How can an antibody grip a surface that mixes positive charges, negative charges and small hydrophobic side chains? That is the problem posed by this site on ribosomal protein L19 from Spiralia. All structures and binding changes here are computed predictions, unconfirmed by measurement.

Target: MSTLRLQKRLASKVLKCGKNKIWLDPNETNEIANANSRQNIRKLVKDGLIIRKPVKVPSRARVRKNAEARRKGRHMGHGKRKGS

Starting antibody Fv: VH: EVQLVESGGGLIQPGGSLRLSCAASGLTVGYNHMHWVRQAPGKGLEWVSVLYLLGDTDYADSVKGRFTISRNNSKNTLYLQMNSLRAEDTAIYYCARQLPQPLDSWGQGTLVTVSS VL: DIQMTQSPSSVSASVGDRVTITCRASQGNEYRFAWYQQKPGKAPQLLIYAASNLQSGVPPRFSGSGSGTDFTLTITSLQPEDFASYYCQQKDSSSRFTFGGGTKVEIK

Modelled complex:
């Protein structure tokens, strides 16, 4: 499985932010893994598959939305145990 | 908290121009994909335009060539320049933020009325 | 462009009723599919994202489902505050947004 290190590095350059500010949609890992150029990354940014996290006032809502999508969606649903 | 406040609407004659503003707080306009969506009286929602965070734009066919979306990052404000207005452009205009896919934050809208 | 057919256009129901709204898309992607609620005189608000996930603060009587080209919004016990219009929406592959025609829910 790809670790998406290349994609995260490219996204950091395109979004001009640190890698820790890059969110990659965990439901679209295969499509993200196919991006190997800055232009491919720019398209994924437009499509919302790669986002720059907010800088100062972090909201847990986006992280929770993605976790709940995985719990309730086709990938895993709510069957996985939740961490506290 | 995220707030989007539209302004600049009003009554204008066909062929006229208006510039709408959307002042943002709780988010940075330049770090987000920003949209305009309109709603004619008694009608549904119609997407109008997007300004992607990286600077690219796109428009609905019904407004292409007449409307221009832009931003001023130092004022944290999104704009819609509307030229050659028509009666069918009469609507409430909302600004909205896309994150990651849906429009998760909306302003309350500003009314544009185009009539003689 | 994605074409979105939403039905019904309106429904009258009583408090406590189950209401179902459907949206058929010419192309479907549940991860890019959303429902919005618009109360009279107010801006739309995001209700459900990625077809089935409730936005923060949305009551659990709302649920979304669907895949492929058919999507459903369900209200399992209609409350007076649910009097509103509802819109489905999907982002197409060109990043344009397409809304359904809307459904007005009226409380008897």

Numbering is sequential along each chain. Binder residues are marked VH or VL, and the rest are the target's. Each trial mutates the baseline, the best design so far.

## Trial 1

VH Tyr52 rests against Lys46, VH Leu54 touches Val14, Arg42 and Val45, and VL Ser95 hydrogen-bonds to Asp47. What happens with glycine, threonine and asparagine in their respective places, plus phenylalanine in place of noncontacting VL Tyr49?

Result: The calculation strongly disfavors this and finds no reliable pose. Shrinking two contact residues probably removes useful packing.

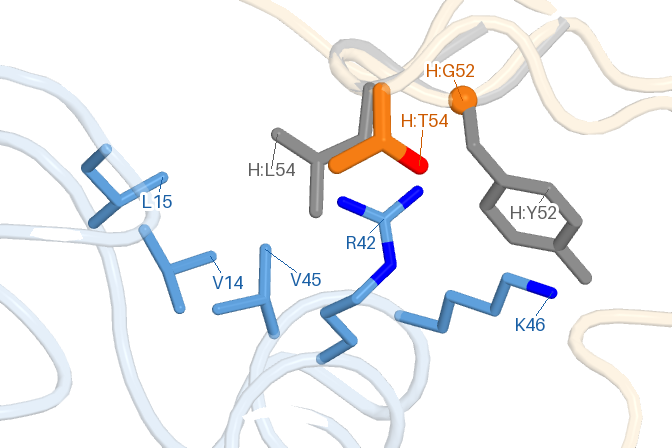
VH Thr54 and Gly52 are overlaid near Val14, Arg42, Val45 and Lys46, with old side chains gray, new ones orange and target residues blue. Throughout, dashed lines are the polar contacts of just the one model drawn; the discussion ignores those that don't recur across predictions.

## Trial 2

What about asparagine in place of VH Tyr31, which lies against Arg52, and alanine in place of VH Pro100, which touches Trp23?

Result: The modelled interface improves, and both mutations enter the baseline. In a shifted pose, VH Asn31 hydrogen-bonds to Arg52, VH Gln98 bonds to the Lys46 backbone, and VL Lys91 forms a salt bridge with Asp47. These polar gains may outweigh the lost packing.

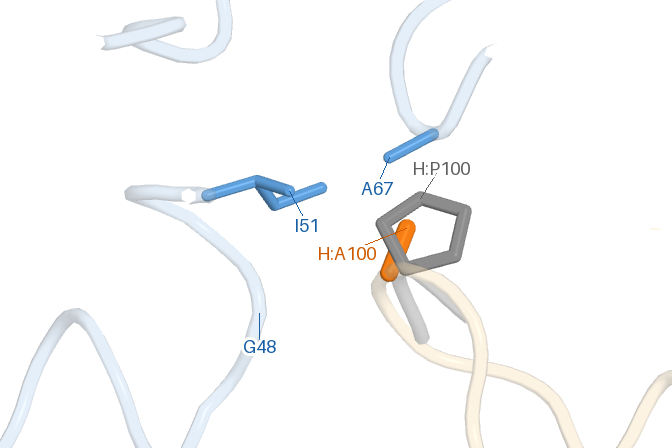
VH Ala100 overlays proline near Gly48, Ile51 and Ala67.

## Trial 3

How does the site take tryptophan in place of VH Asn31, the partner of Arg52, and phenylalanine in place of VH Asp56, which pairs with Arg42 and Lys46?

Result: The pair is heavily disfavored, leaving no trustworthy pose. Phenylalanine cannot form the aspartate's salt bridges, a likely cost.

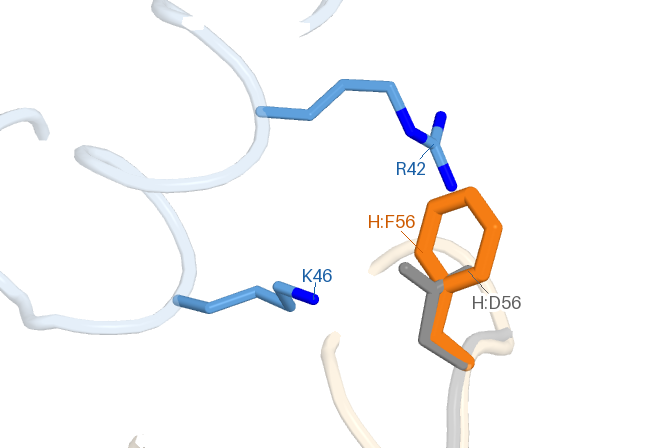
VH Phe56 overlays aspartate beside Arg42 and Lys46.

## Trial 4

VH His33 bonds to the Val45 backbone, VH Tyr52 touches Lys46, and VH Ala100 and VL Ser95 graze the region around Asp47. What follows from tyrosine, glutamine, glutamine and lysine in their respective places?

Result: The modelled interface deteriorates sharply, and its geometry becomes uncertain. Larger side chains may crowd the site.

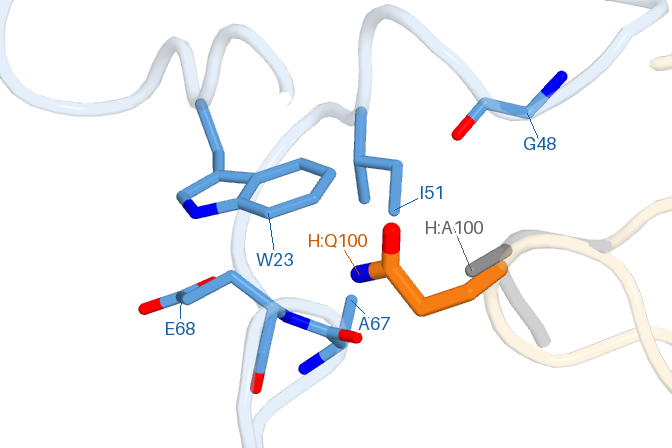
VH Gln100 overlays alanine near Trp23, Gly48 and Ile51.

## Trial 5

VH Leu53 only brushes Leu15, Val45 and Arg52. What if serine takes its place, with glycine in place of noncontacting VH Leu99?

Result: Predicted binding falls steeply. The pose shifts, with VH Ser53 grazing Val45 and VH Gly99 grazing Ile51. Such faint contacts do not explain the loss.

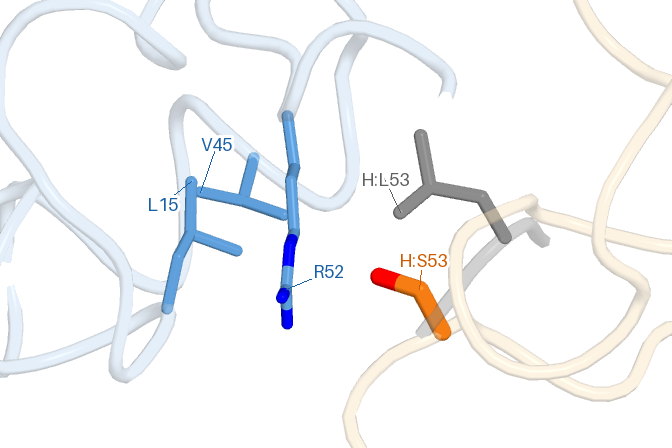
VH Ser53 replaces leucine near Leu15, Val45 and Arg52.

## Trial 6

Put tyrosine in place of VH Asn31 and serine in place of VH Gln101, which bond to Arg52 and the Asp47 backbone respectively. Add lysine in place of VL Arg32, paired with Glu28, Glu31 and Asp47, and aspartate in place of VL Ser95, which skims Lys46 and Asp47. Where does the balance fall?

Result: The calculation disfavors the set. VL Asp95 pairs with Lys43 and Lys46 but sits near the like-charged Asp47, while VL Lys32 keeps only the Asp47 bridge. Repulsion and lost bonds plausibly outweigh the gains.

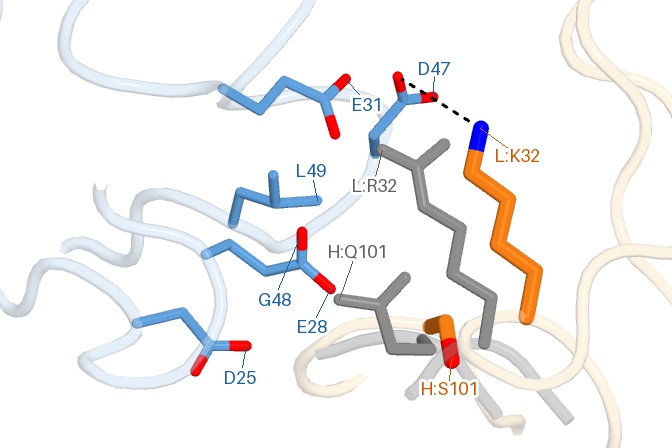
VL Lys32 and VH Ser101 appear with Glu28, Glu31 and Asp47.

## Trial 7

Consider histidine in place of VH Tyr52, against Lys46. What happens when it comes with tyrosine, leucine and aspartate in place of noncontacting VH Pro102, VL Phe33 and VL Ser94, respectively?

Result: Favored by the calculation, all four join the baseline. VH His52 still meets Lys46, and VL Tyr31 gains a hydrogen bond to Glu28, although VH Leu54 leaves Val45. The benefit may be indirect.

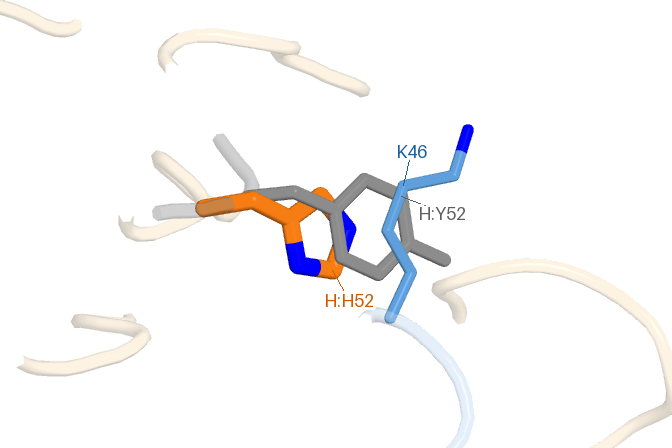
VH His52 replaces tyrosine beside Lys46.

## Trial 8

Take arginine in place of VH Gln98, bonded to the Lys46 backbone, and lysine in place of VL Arg32, paired with Glu28 and Glu31. How do they fare alongside proline in place of VH Arg97 and valine in place of VL Glu30, neither a contact?

Result: The modelled interface improves, making this the baseline. VH Arg98 keeps the backbone bond, while VL Lys32 pairs only with Glu28. The shifted pose may be responsible: VH Asn31 reaches the Arg52 backbone, VH His33 meets Lys46, and VH Leu53 settles against Val45.

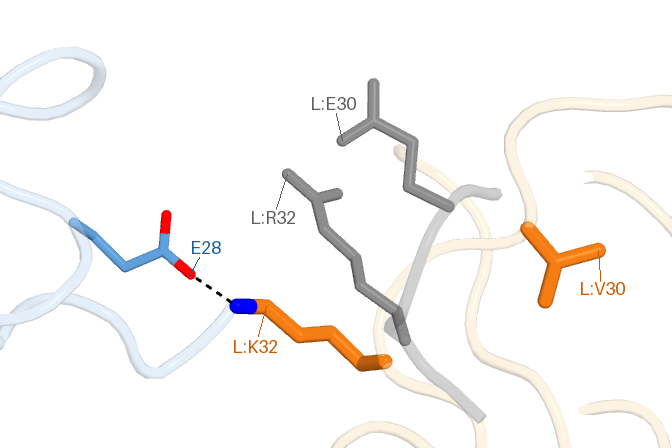
VL Lys32 and Val30 overlay their predecessors, with target Glu28 drawn.

## Trial 9

VH His52 touches Lys46, VL Lys32 pairs with Glu28, and VL Tyr49 and VL Gln55 lack steady contacts. What comes of tryptophan, asparagine, aspartate and tryptophan in their respective places?

Result: This combination is strongly disfavored. VH Trp52 retains Lys46, but the Glu28 bridge disappears and VH Leu53 and VH Leu54 leave Val45, both likely costs.

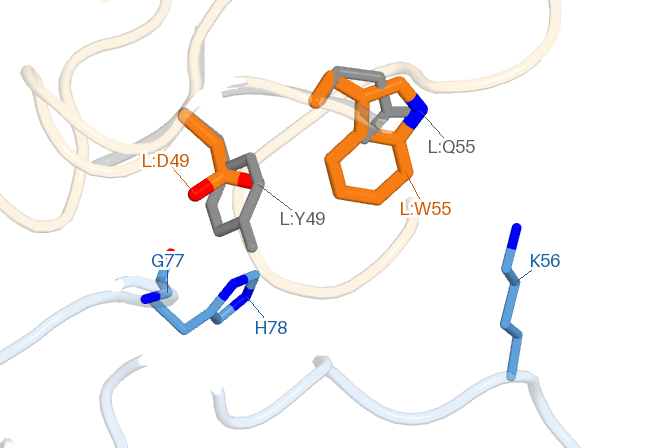
VL Asp49 and Trp55 overlay their predecessors near target Lys56, Gly77 and His78.

## Trial 10

VH Leu53 rests on Val45, VL Tyr31 grazes Glu28 and Glu31, and VL Ser95 bonds to Lys46 and Asp47. What if lysine, threonine and alanine replace them, with glutamate in place of noncontacting VH Gly26?

Result: The modelled interface deteriorates greatly, with no dependable pose. A charge beside Val45 and the missing serine hydroxyl are plausible causes.

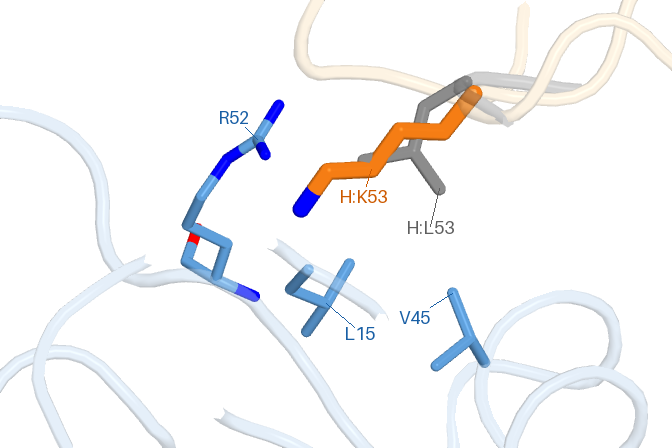
VH Lys53 overlays leucine near Leu15, Val45 and Arg52.

## Trial 11

Try valine in place of VH Leu54, against Arg42 and Val45, and serine in place of VH Leu99, now against Ile51 and Pro54. What happens if we add threonine in place of hydrogen-bonding VL Ser95 and glycine in place of noncontacting VH Ser105?

Result: The calculation strongly disfavors them and cannot place the antibody reliably. Shortening both leucines probably sacrifices hydrophobic contact.

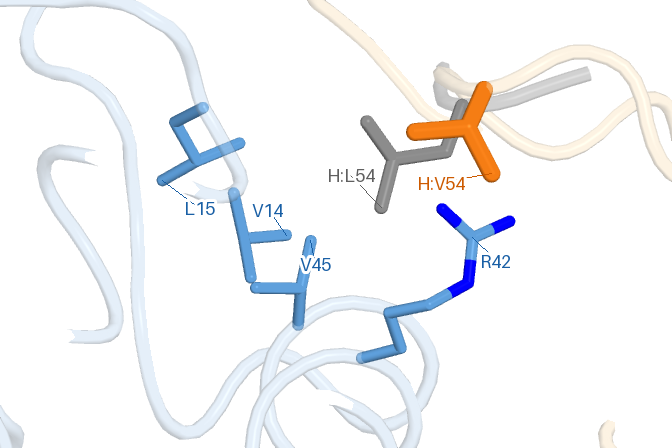
VH Val54 overlays leucine near Val14, Arg42 and Val45.

## Trial 12

VH His33 and VH Leu54 both touch Val45. What about methionine in place of each, arginine in place of noncontacting VH Leu27, and phenylalanine in place of VL Tyr31, near Glu28 and Glu31?

Result: Predicted binding drops sharply, and no clear pose emerges. Methionine cannot reproduce histidine's bond to the Val45 backbone, which may contribute.

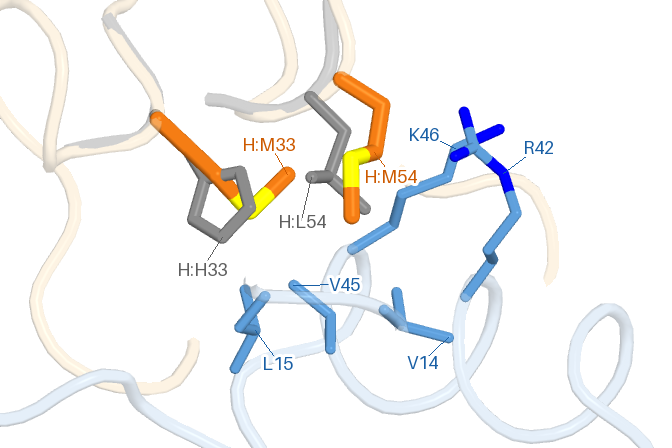
VH Met33 and Met54 are overlaid near Arg42, Val45 and Lys46.

## Trial 13

VH Gly30 brushes Arg52, VH Leu99 covers Ile51 and Pro54, and VH Ser105 and VL Tyr49 lack steady contacts. How do serine, aspartate, leucine and histidine fare in their respective places?

Result: The modelled interface deteriorates. VH Asp99 meets Arg60 and Ala61, and VH Leu105 meets Arg60, apparently too little to repay packing lost at Ile51, Pro54, Val45 and Lys46.

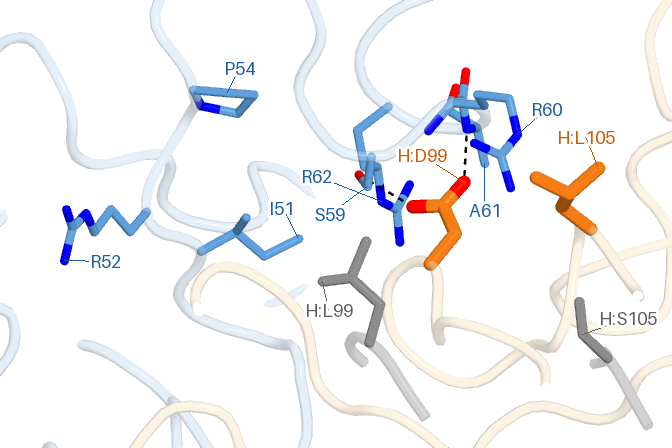
VH Asp99 and Leu105 appear with Ile51, Pro54, Arg60 and Ala61.

## Trial 14

Put tyrosine in place of VH Asn31, bonded to Arg52, and histidine in place of VL Lys32, paired with Glu28. What follows when glutamine and glutamate also replace noncontacting VH Gly26 and VL Ser56?

Result: The set is heavily disfavored. VH Tyr31 still bonds to Arg52 but misses its backbone, and VL His32 merely grazes Glu28. Either loss could matter.

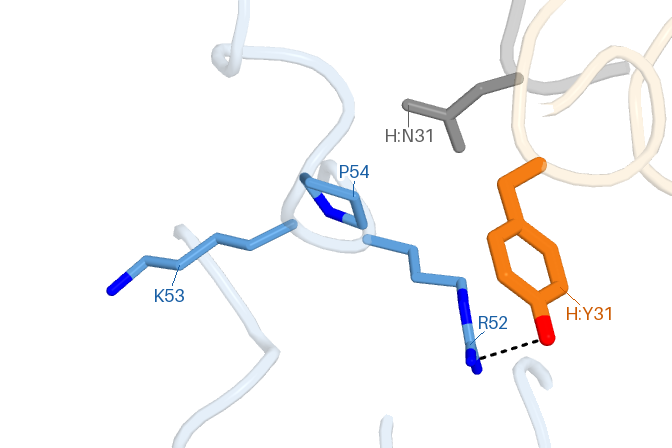
VH Tyr31 replaces asparagine near Arg52, Lys53 and Pro54.

## Trial 15

What of glutamine in place of VH Asp104 and asparagine in place of VL Ser56, when neither original steadily touches the target?

Result: The calculation disfavors the pair. Neither new residue makes steady contact, yet VH Asn31 loses the Arg52 backbone and VH His33 leaves Lys46, suggesting an indirect effect on the pose.

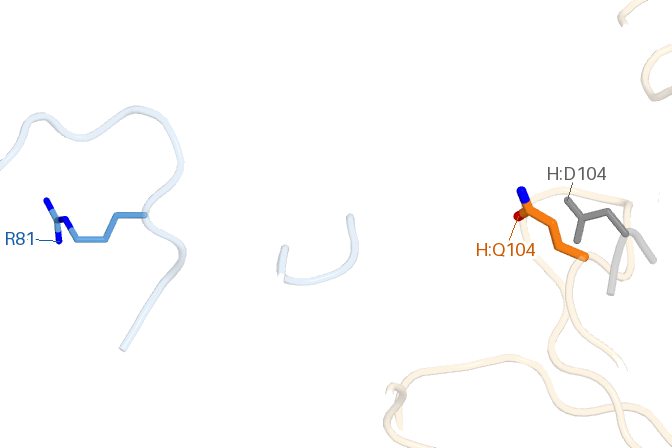
VH Gln104 replaces aspartate, with Arg81 drawn.

## What does this target want?

The best design comes from trial 8, carries the mutations of trials 2 and 7 too, and is strongly favored over the start by the calculation.

Final design: VH: EVQLVESGGGLIQPGGSLRLSCAASGLTVGNNHMHWVRQAPGKGLEWVSVLHLLGDTDYADSVKGRFTISRNNSKNTLYLQMNSLRAEDTAIYYCAPRLAQYLDSWGQGTLVTVSS VL: DIQMTQSPSSVSASVGDRVTITCRASQGNVYKLAWYQQKPGKAPQLLIYAASNLQSGVPPRFSGSGSGTDFTLTITSLQPEDFASYYCQQKDSDSRFTFGGGTKVEIK

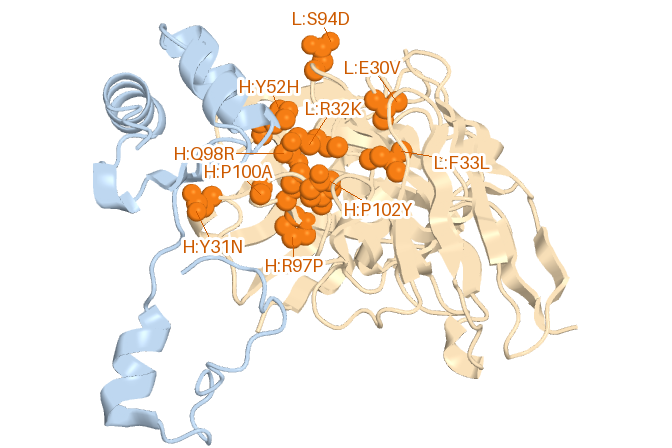
The final complex shows the target pale blue, the binder pale orange and mutated side chains as orange spheres.

The predictions favor hydrogen bonds to the target's backbone: VH Asn31 to Arg52, VH His33 to Val45, VH Arg98 and VL Ser95 to Lys46, VL Lys91 to Asp47, and VL Ser93 to Lys43. They also favor complementary charges, with VH Asp56 facing Arg42 and Lys46, and VL Lys32 facing Glu28. Packing comes from a ring at VH 52 against Lys46, leucines at VH 53 and 54 over Val45, and VH Leu99 over Ile51 and Pro54.

They disfavor shrinking or charging those leucines, removing the charged partners, and placing an acid beside Asp47. Because mutations always come in groups here, each single-position preference remains an inference.